# Fitting a helical minibinder to an excisionase family protein

How can a small protein grip a surface where exposed hydrocarbon sits beside hydrogen-bonding groups and flexible, positively charged side chains? Covering the greasy parts pays, but any polar group buried along the way needs a partner to replace its water. That was the problem posed by this site on our target, an excisionase family DNA binding protein from Frigoribacterium sp. PhB24.

The target sequence was: MTKMLESTVGESSCTLGATEVGAQLGLSAATINAWAKTNRMPAYRIRRSWLVLRVEFEAWVASTSTVPGQSSSTWPDPLASLPPYLSLNATAKVLRVSVPTLGQMLTQGDMPHLDLGSRKRISLDALRTFLDSVRNDGPRVL

The starting minibinder, 67 residues long, was: PSEEELEKYSEKDREELVDTLLESMEEQGMTVDEYMEANKEDLLKDFGEGMYEYMKRMLRERVEAQQ

Modelled complex:
């Protein structure tokens, strides 16, 4: 049950940083980073930081409940709010990196992009594949 | 500006970074000065002062070349 959290969030992002996860649980970012590094929770390694998908985090929290039968049988796609093609600015916001850092990631081949002349676009499929490639070995709750 | 920081990047890599900044700046409708100030902390952290100043100069040149 996540009704209370959904109603109180001013702007919902599909990704969370360690500080934000920590704030929701009453824990330090250092604790969340340690959990990500030791595969205690599902997380994604983006450069020097850990990234968490909001829906996956909510599913993980639900999976730790001591109440029998509390788990949902379905969870929405963690990236459902994103368009099928993202701008550089939108992609950088999702991954929580600077735009030039995203540029370096594209140049290094971390994910393919579409070159539409003066504009680049990252397909949602490419973003999904990239996230899968940097996921830790945390529990699979989705 | 520090020339040593620029040497960490090939000419091709520097041009691609500038292309990325130009696209981002134009999509946000910002001037070079507005864009570089808004992103200064992140750019200094990621690339250092020499690359920051280089990227600002190159963006100015790109905008001037469009006139």
């Amino acid at each position: 049950m996540t009704k209370m959290l959904e109603s109180t969030v001013g702007e919902s992002s599909c990704t969370l940083g360690a500080t934000e996860v920590g704030a929701q649980l009453g824990l330090s970012a250092a604790t969340i980073n340690a959990w990500a590094k030791t595969n205690r929770m599902p997380a994604y390694r983006i450069r020097r930081s850990w990234l968490v998908l909001r829906v996956e985090f909510e599913a993980w929290v639900a999976s730790t409940s001591t109440v029998p039968g509390q788990s949902s049988s379905t969870w929405p796609d963690p990236l459902a709010s994103l368009p099928p093609y993202l701008s550089l600015n939108a992609t950088a916001k999702v991954l929580r990196v600077s735009v030039p850092t995203l540029g370096q990631m594209l140049t290094q081949g971390d994910m393919p992009h579409l070159d539409l002349g003066s504009r680049k676009r990252i397909s949602l499929d490419a973003l999904r594949t990239f996230l899968d490639s940097v996921r830790n070995d945390g529990p699979r709750v989705l | 500006p520090s020339e040593e920081e620029l040497e960490k990047y090939s000419e091709k890599d520097r041009e691609e970074l500038v292309d990325t900044l130009l696209e981002s700046m134009e999509e946000q409708g910002m001037t070079v000065d507005e864009y570089m100030e808004a992103n200064k902390e992140d750019l200094l952290k990621d690339f250092g002062e020499g690359m920051y100043e280089y990227m600002k100069r190159m963006l100015r040149e790109r905008v001037e070349a469009q006139q």

All the structures and binding effects here were model predictions, and experiments might show otherwise.

The binder initially met the target with its second and third helices. At each step, a script made one or more substitutions in the incumbent, meaning the best design so far.

## Step 1: E16Q, E23W, L43W and F47Y

In the starting binder, E16 hydrogen-bonded to target T107, E23 formed salt bridges with target K120 and R121, and L43 and F47 rested on target P100. Relative to the incumbent, these four substitutions made a poorer predicted binder. No reliable pose emerged, so lost charge and added bulk could not be told apart as causes.

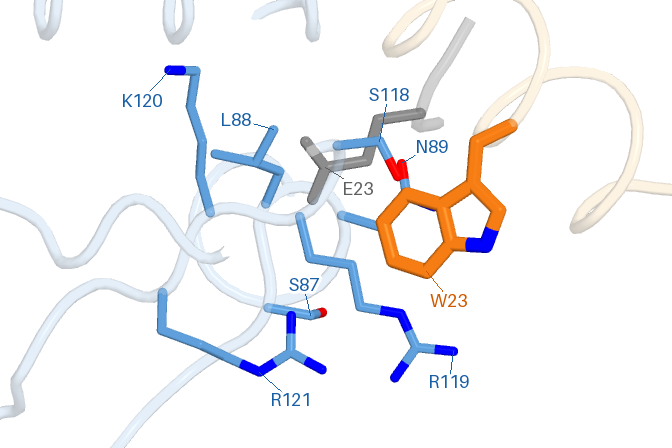
Binder E23W near target R119, K120 and R121, with the old side chain gray, the new one orange and target residues blue. Each close-up shows one of several predicted models, with close polar atoms joined by dashes; only those that persist from model to model count as bonds in the text.

## Step 2: K45F

Binder K45, on helix 3, only grazed target R48. With phenylalanine introduced there, the computed verdict for binding was impairment. The variant could not be placed with certainty, and so faint an original contact did not explain the loss.

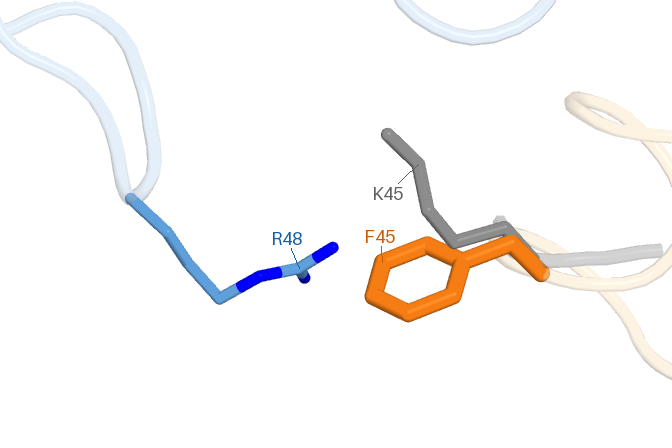
Binder K45F, laid onto the earlier design's pose, beside target R48.

## Step 3: E23V and K45F

Here the same phenylalanine came with valine in place of E23, which had both salt bridges and a hydrogen bond to the backbone of target K120. Predicted binding was impaired. The pose was uncertain. Valine's side chain could supply neither interaction, but K45F had already hurt alone, leaving valine's share unknown.

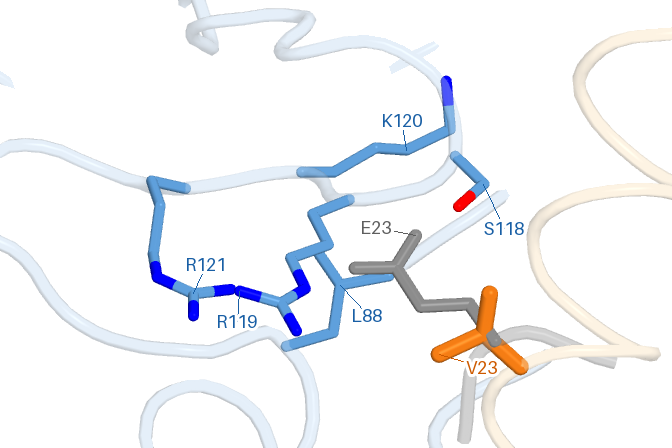
Binder E23V near target L88, K120 and R121.

## Step 4: E16I and E23I

Isoleucines replaced the glutamates that reached target T107 and the basic stretch from R119 to R121. The pair made the design a poorer binder in the model. With no dependable structure, we could only suspect that hydrocarbon left those polar partners unsatisfied.

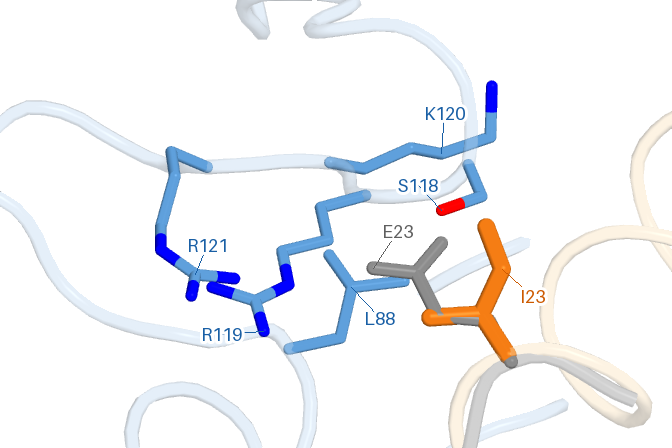
Binder E23I near target R119, K120 and R121.

## Step 5: E16I and S24Q

Binder S24 hydrogen-bonded to target N89 while nestling against V99. When it became glutamine, and E16 again gave up the carboxylate facing target T107, the predicted verdict was impairment. No clear arrangement was found. Perhaps the serine's niche was too small for glutamine, though that substitution was not isolated.

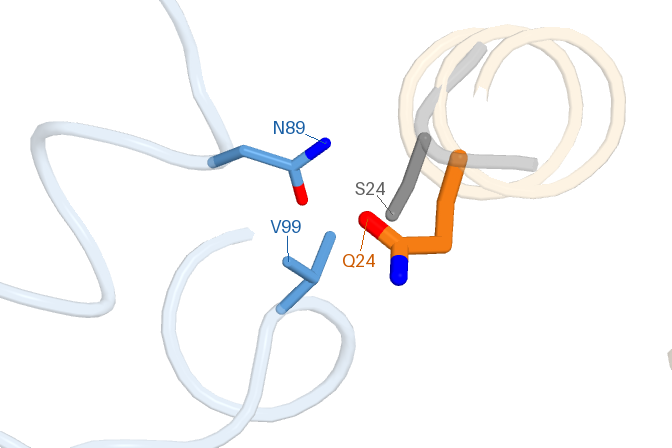
Binder S24Q beside target N89 and V99.

## Step 6: L21W, E26W, E27F and F47I

Binder L21 and F47 covered target P100, while E26 and E27 both paired with target R119. Under these substitutions, modelled binding was impaired. The geometry remained unresolved, but three new aromatic side chains on helix 2 may have been more than the interface could accommodate.

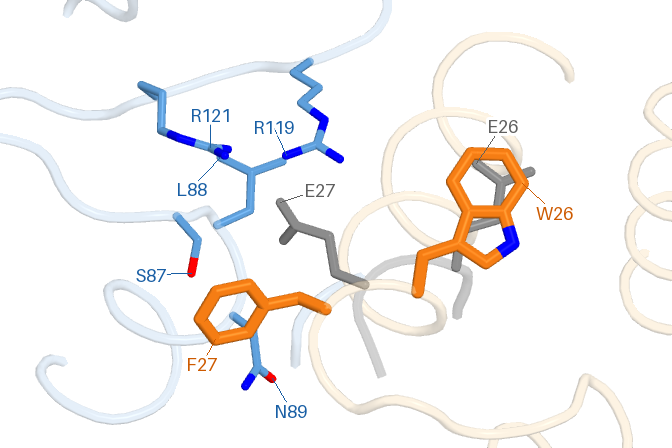
Binder E27F and E26W near target N89, R119 and R121.

## Step 7: E26Y

This step changed only E26, a salt-bridge partner of target R119. Against the incumbent, tyrosine made a poorer predicted binder. Without a trustworthy pose, the cause stayed open, although a bulky ring may have suited this position badly.

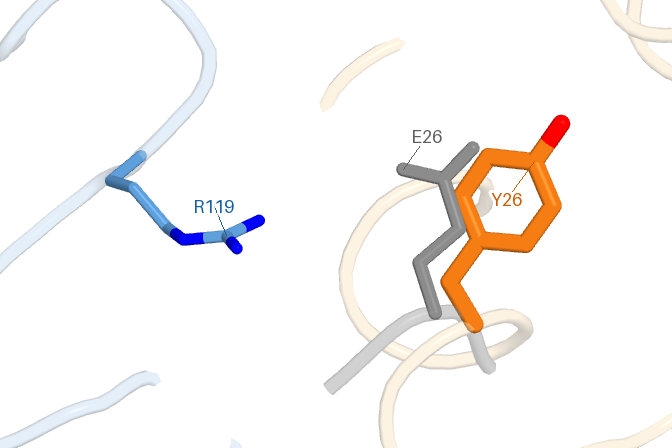
Binder E26Y beside target R119.

## Step 8: S24D, L43K, K45N and F47W

Binder S24 had engaged target N89 and V99, L43 and F47 had leaned on target P100, and K45 had brushed target R48. With all four replaced, the computed verdict was impairment, and the starting design remained the incumbent. The model settled on no pose. Putting charges against a valine and a proline was one plausible cost, since charged groups resist losing their water.

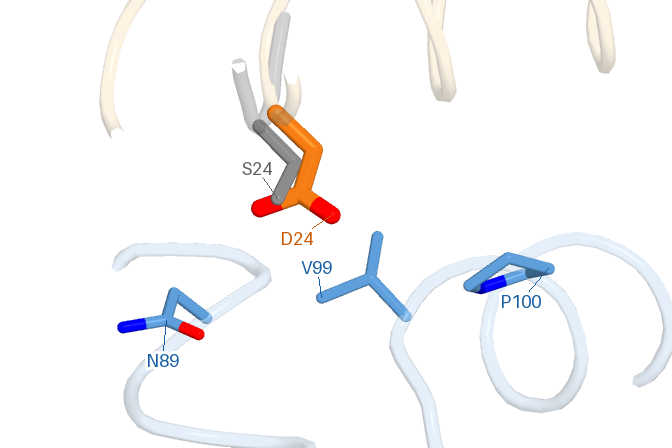
Binder S24D near target N89, V99 and P100.

## Step 9: E16Y and F47M

Recall that binder E16 hydrogen-bonded to target T107, and F47 lay against target P100 and Q104. Under this pair, predicted binding was improved, and the variant became the incumbent.

Y16 spread across target L106, T107, H113 and K120 and hydrogen-bonded to H113, whereas M47 hardly reached its neighbours. Elsewhere, binder Y9 gained a hydrogen bond to target Q104, L17 shifted from target P100 to G103, and T20 from target V99 to L88. The tyrosine's broad coverage looked the likelier benefit, but neither substitution was tested alone.

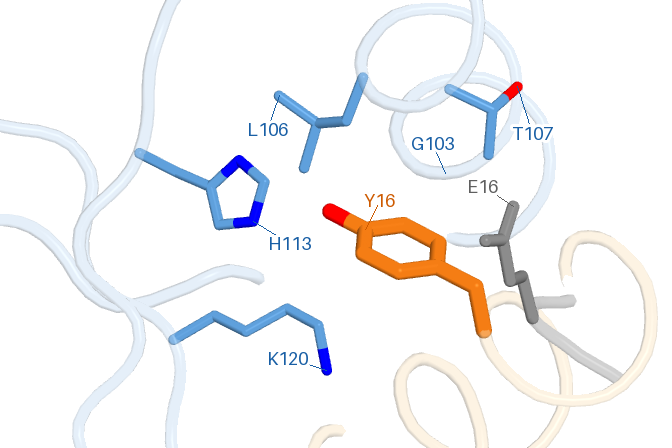
Binder E16Y among target L106, T107, H113 and K120.

## Step 10: T20Y

One helical turn along, the small binder residue T20 touched target L88. Relative to the incumbent, tyrosine here made a far better predicted binder, and it was carried forward.

Y20 kept the L88 contact, reached target G103, L106, H113 and K120, and hydrogen-bonded to H113. Binder Y16 gave up that bond, along with target L106 and T107, and engaged target D115, while binder D13 settled against T107. This time a single substitution earned the credit. The ring probably filled space that threonine could not reach, covering nonpolar surface while offering the histidine a polar partner.

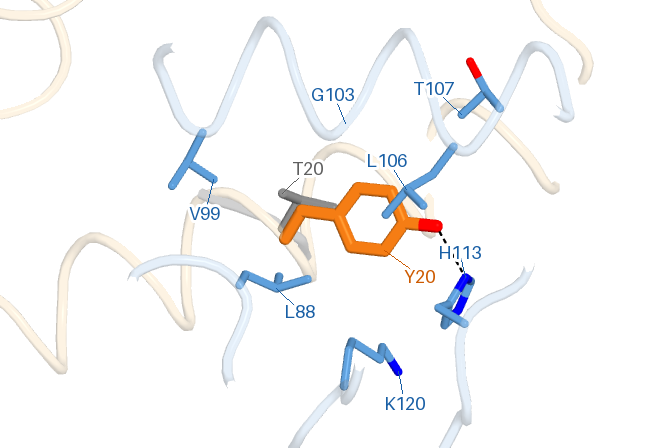
Binder T20Y among target L88, G103, L106, H113 and K120.

## Step 11: E7A and E11D

Neither binder E7, on helix 1, nor E11, on helix 2, had a lasting contact with the target. With these substitutions introduced, the predicted verdict was severe impairment. A reliable pose was lost, and the contacts offered no explanation. An effect on the binder's own fold was possible, but only a guess.

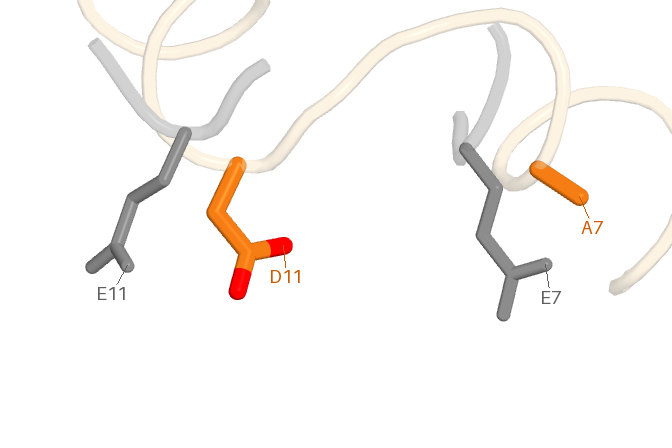
Binder E7A and E11D, with no target residue near enough to draw.

## Step 12: E23Q and N39Y

By now, binder E23 touched target R119, hydrogen-bonded to the K120 backbone and paired with R121, while binder N39 sat against target P100. Computed binding under these substitutions was greatly impaired. No convincing complex formed in the model. Neutralizing position 23 beside the arginines, crowding the proline, or both could have been responsible.

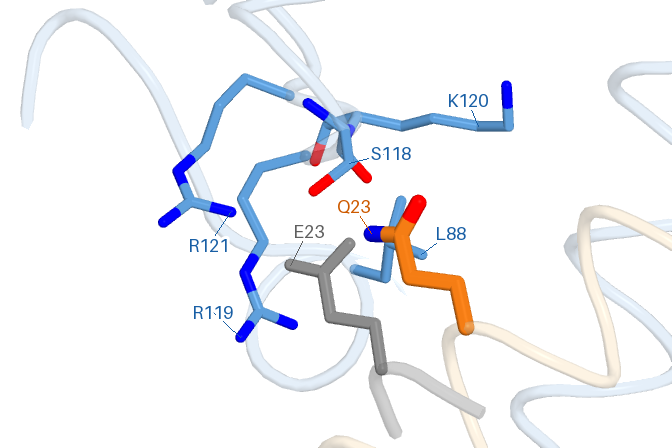
Binder E23Q near target R119, K120 and R121.

## Step 13: D13E, L17A, L21Y and E27Y

These substitutions ran along helix 2, where D13 met target T107, L17 met G103 and T107, L21 met P100, and E27 hydrogen-bonded to N89. Together they made a far poorer predicted binder. Its placement was doubtful. Shrinking one leucine while enlarging the other may have spoiled the helix's fit, though no single culprit could be named.

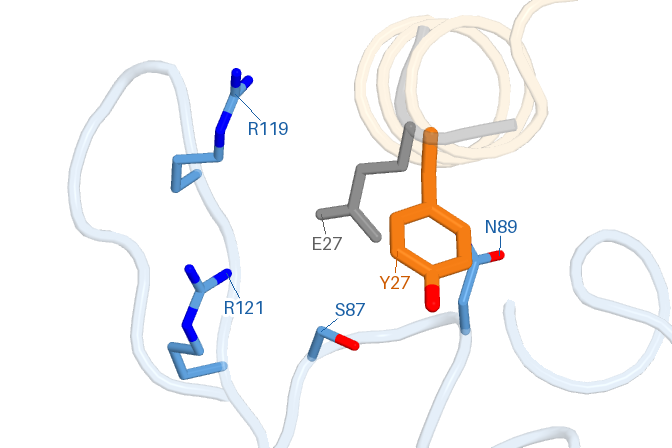
Binder E27Y, laid onto the earlier design's pose, near target S87, N89, R119 and R121.

## Step 14: L43I and D46Q

On helix 3, L43 touched target P100, and D46 formed a salt bridge with target R47, hydrogen-bonded to T101 and contacted Q104. With both replaced, the modelled verdict was improvement, giving us a new incumbent.

I43 stayed on the proline. Q46 hydrogen-bonded to R47 and kept a backbone hydrogen bond to Q104, while binder D42 took over T101 and M47 closed onto P100. Binder Y16 and K45 lost their packing against target D115 and R48, respectively. Helix 3 may have seated itself better overall, even at the price of a salt bridge.

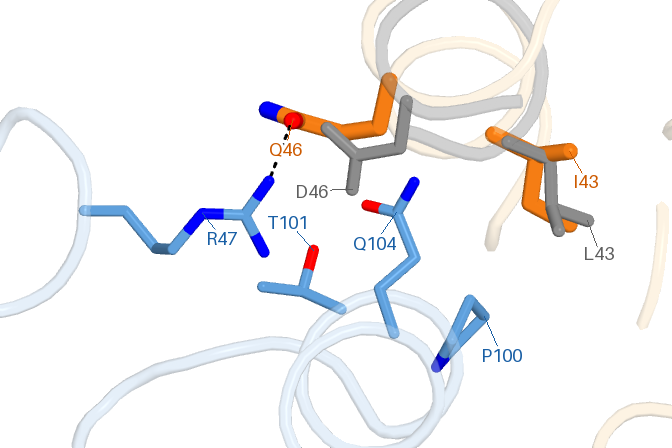
Binder D46Q and L43I near target R47, P100, T101 and Q104.

## Step 15: E5D, E23D, A38E and K45F

Of these binder residues, only E23 steadily touched the target, along R119 to R121. Under the four substitutions, predicted binding was improved, and all were kept.

The shorter D23 retained the bond to the K120 backbone and switched its salt bridge from R121 to R119. Binder E26 also paired with R119, and E27 gained a hydrogen bond to target S87, although Y16 left target K120. F45 lay against target R48, a pairing of ring and cation that can be favorable, while D5 and E38 made no regular contact. Remember that K45F alone had hurt the starting design. Either its surroundings now suited it, or its companions outweighed its cost.

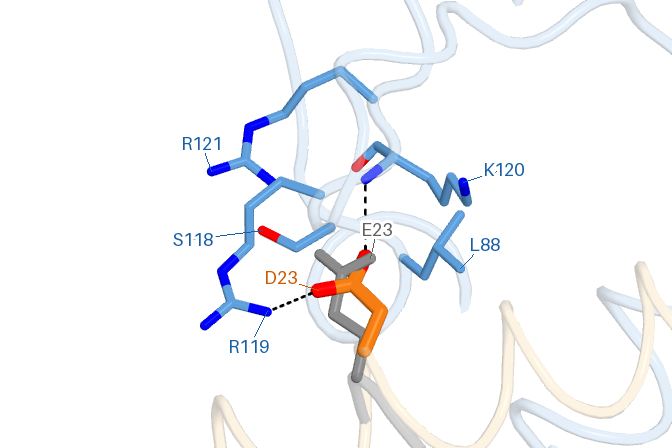
Binder E23D near target R119, K120 and R121.

## Step 16: Y20M and D23E

Binder Y20 spanned the target patch around L88, L106 and H113, and D23 held target R119 and K120. Relative to the incumbent, this pair made a poorer binder by prediction.

M20 still touched L88, G103 and K120, but missed L106 and H113. E23 returned to R121, and the links from binder E26 to R119 and from E27 to target S87 disappeared. Binder Y16 recovered its hydrogen bond to H113, apparently without making up the difference. Methionine's smaller footprint was a likely cost, though inseparable from the change at 23.

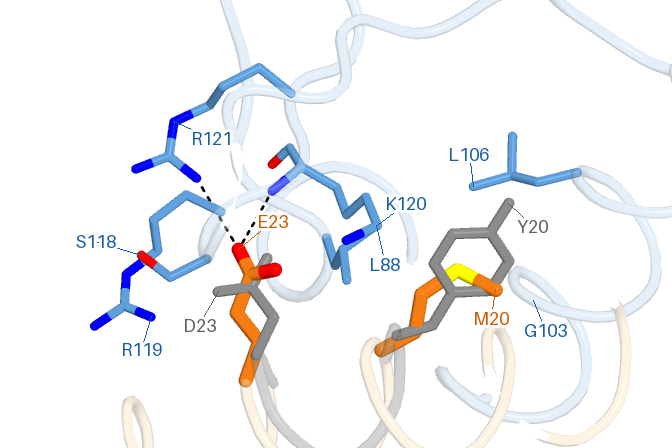
Binder Y20M and D23E near target L88, G103, L106 and R119 to R121.

## Step 17: E26Q

Glutamine kept roughly the shape of binder E26 but removed the charge that paired with target R119. The computed verdict was essentially no change, so the incumbent stayed. Q26 only skimmed the arginine. That salt bridge was apparently worth little, perhaps because water competed for both partners.

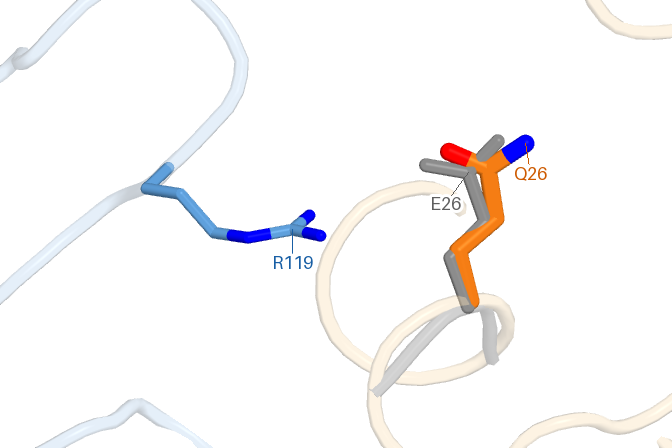
Binder E26Q beside target R119.

## Step 18: Y20N and E27Y

Binder Y20 covered its broad patch and bonded to target H113, while E27 hydrogen-bonded to target S87 and N89. Under these substitutions, expected binding was severely impaired. There was no secure pose to inspect. Asparagine was probably too small and polar to replace the ring, and tyrosine at 27 may have added to the damage.

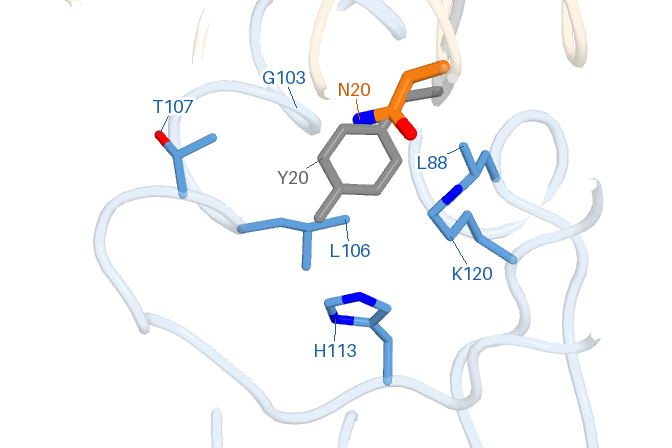
Binder Y20N among target L88, G103, L106 and H113.

## Step 19: D13E and E26W

Binder D13 rested on target T107, and E26 paired with target R119. Replacing both made a poorer predicted binder than the incumbent. E13 kept its contact, but W26 scarcely met target S118 and R119. Since glutamine had been tolerated at 26, a large ring with little to cover seemed a likelier problem than lost charge, though D13E could also have contributed.

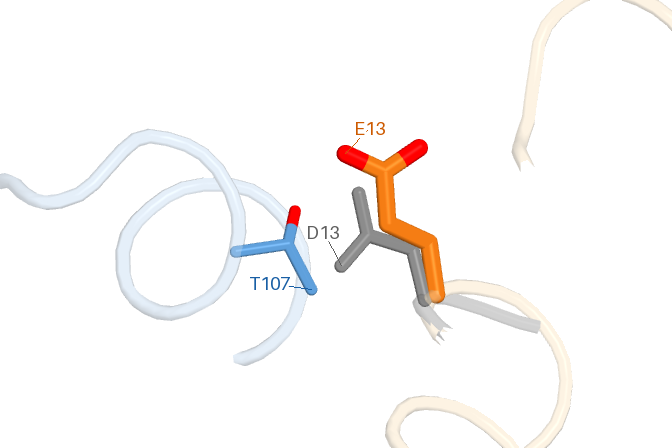
Binder D13E beside target T107.

## What this target wanted from a binder

The best design overall came from step 15, and its predicted binding was far better than the starting design's. It carried E5D, E16Y, T20Y, E23D, A38E, L43I, K45F, D46Q and F47M.

Its sequence was: PSEEDLEKYSEKDREYLVDYLLDSMEEQGMTVDEYMEENKEDILFQMGEGMYEYMKRMLRERVEAQQ

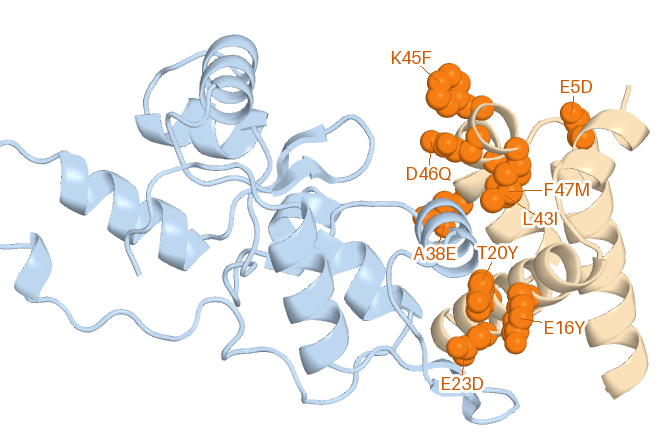
The final complex, with the target pale blue, the binder pale orange and side chains that differ from the start as orange spheres.

Above all, the predictions favored tyrosine at binder position 20, covering target L88, G103 and L106 and hydrogen-bonding to H113, with binder Y16 and L17 alongside. They favored an acid at 23, facing target R119 and the K120 backbone. Around target N89, the best design kept a small serine at 24 and hydrogen-bonding side chains at 27 and 28. Around target P100, it used moderately sized nonpolar side chains at 21, 43 and 47. Helix 3 also offered D42 to target S98 and T101, F45 to R48, and Q46 to R47. Most of these preferences rested on grouped substitutions, so they were less certain than the tyrosine at 20.

The predictions discouraged removing that ring, making 23 neutral or hydrophobic, and placing aromatics at 26 or 27, although the charge at 26 was dispensable. They also gave no license to change residues freely away from the interface, since altering 7 and 11 together was enough to cause a large predicted loss.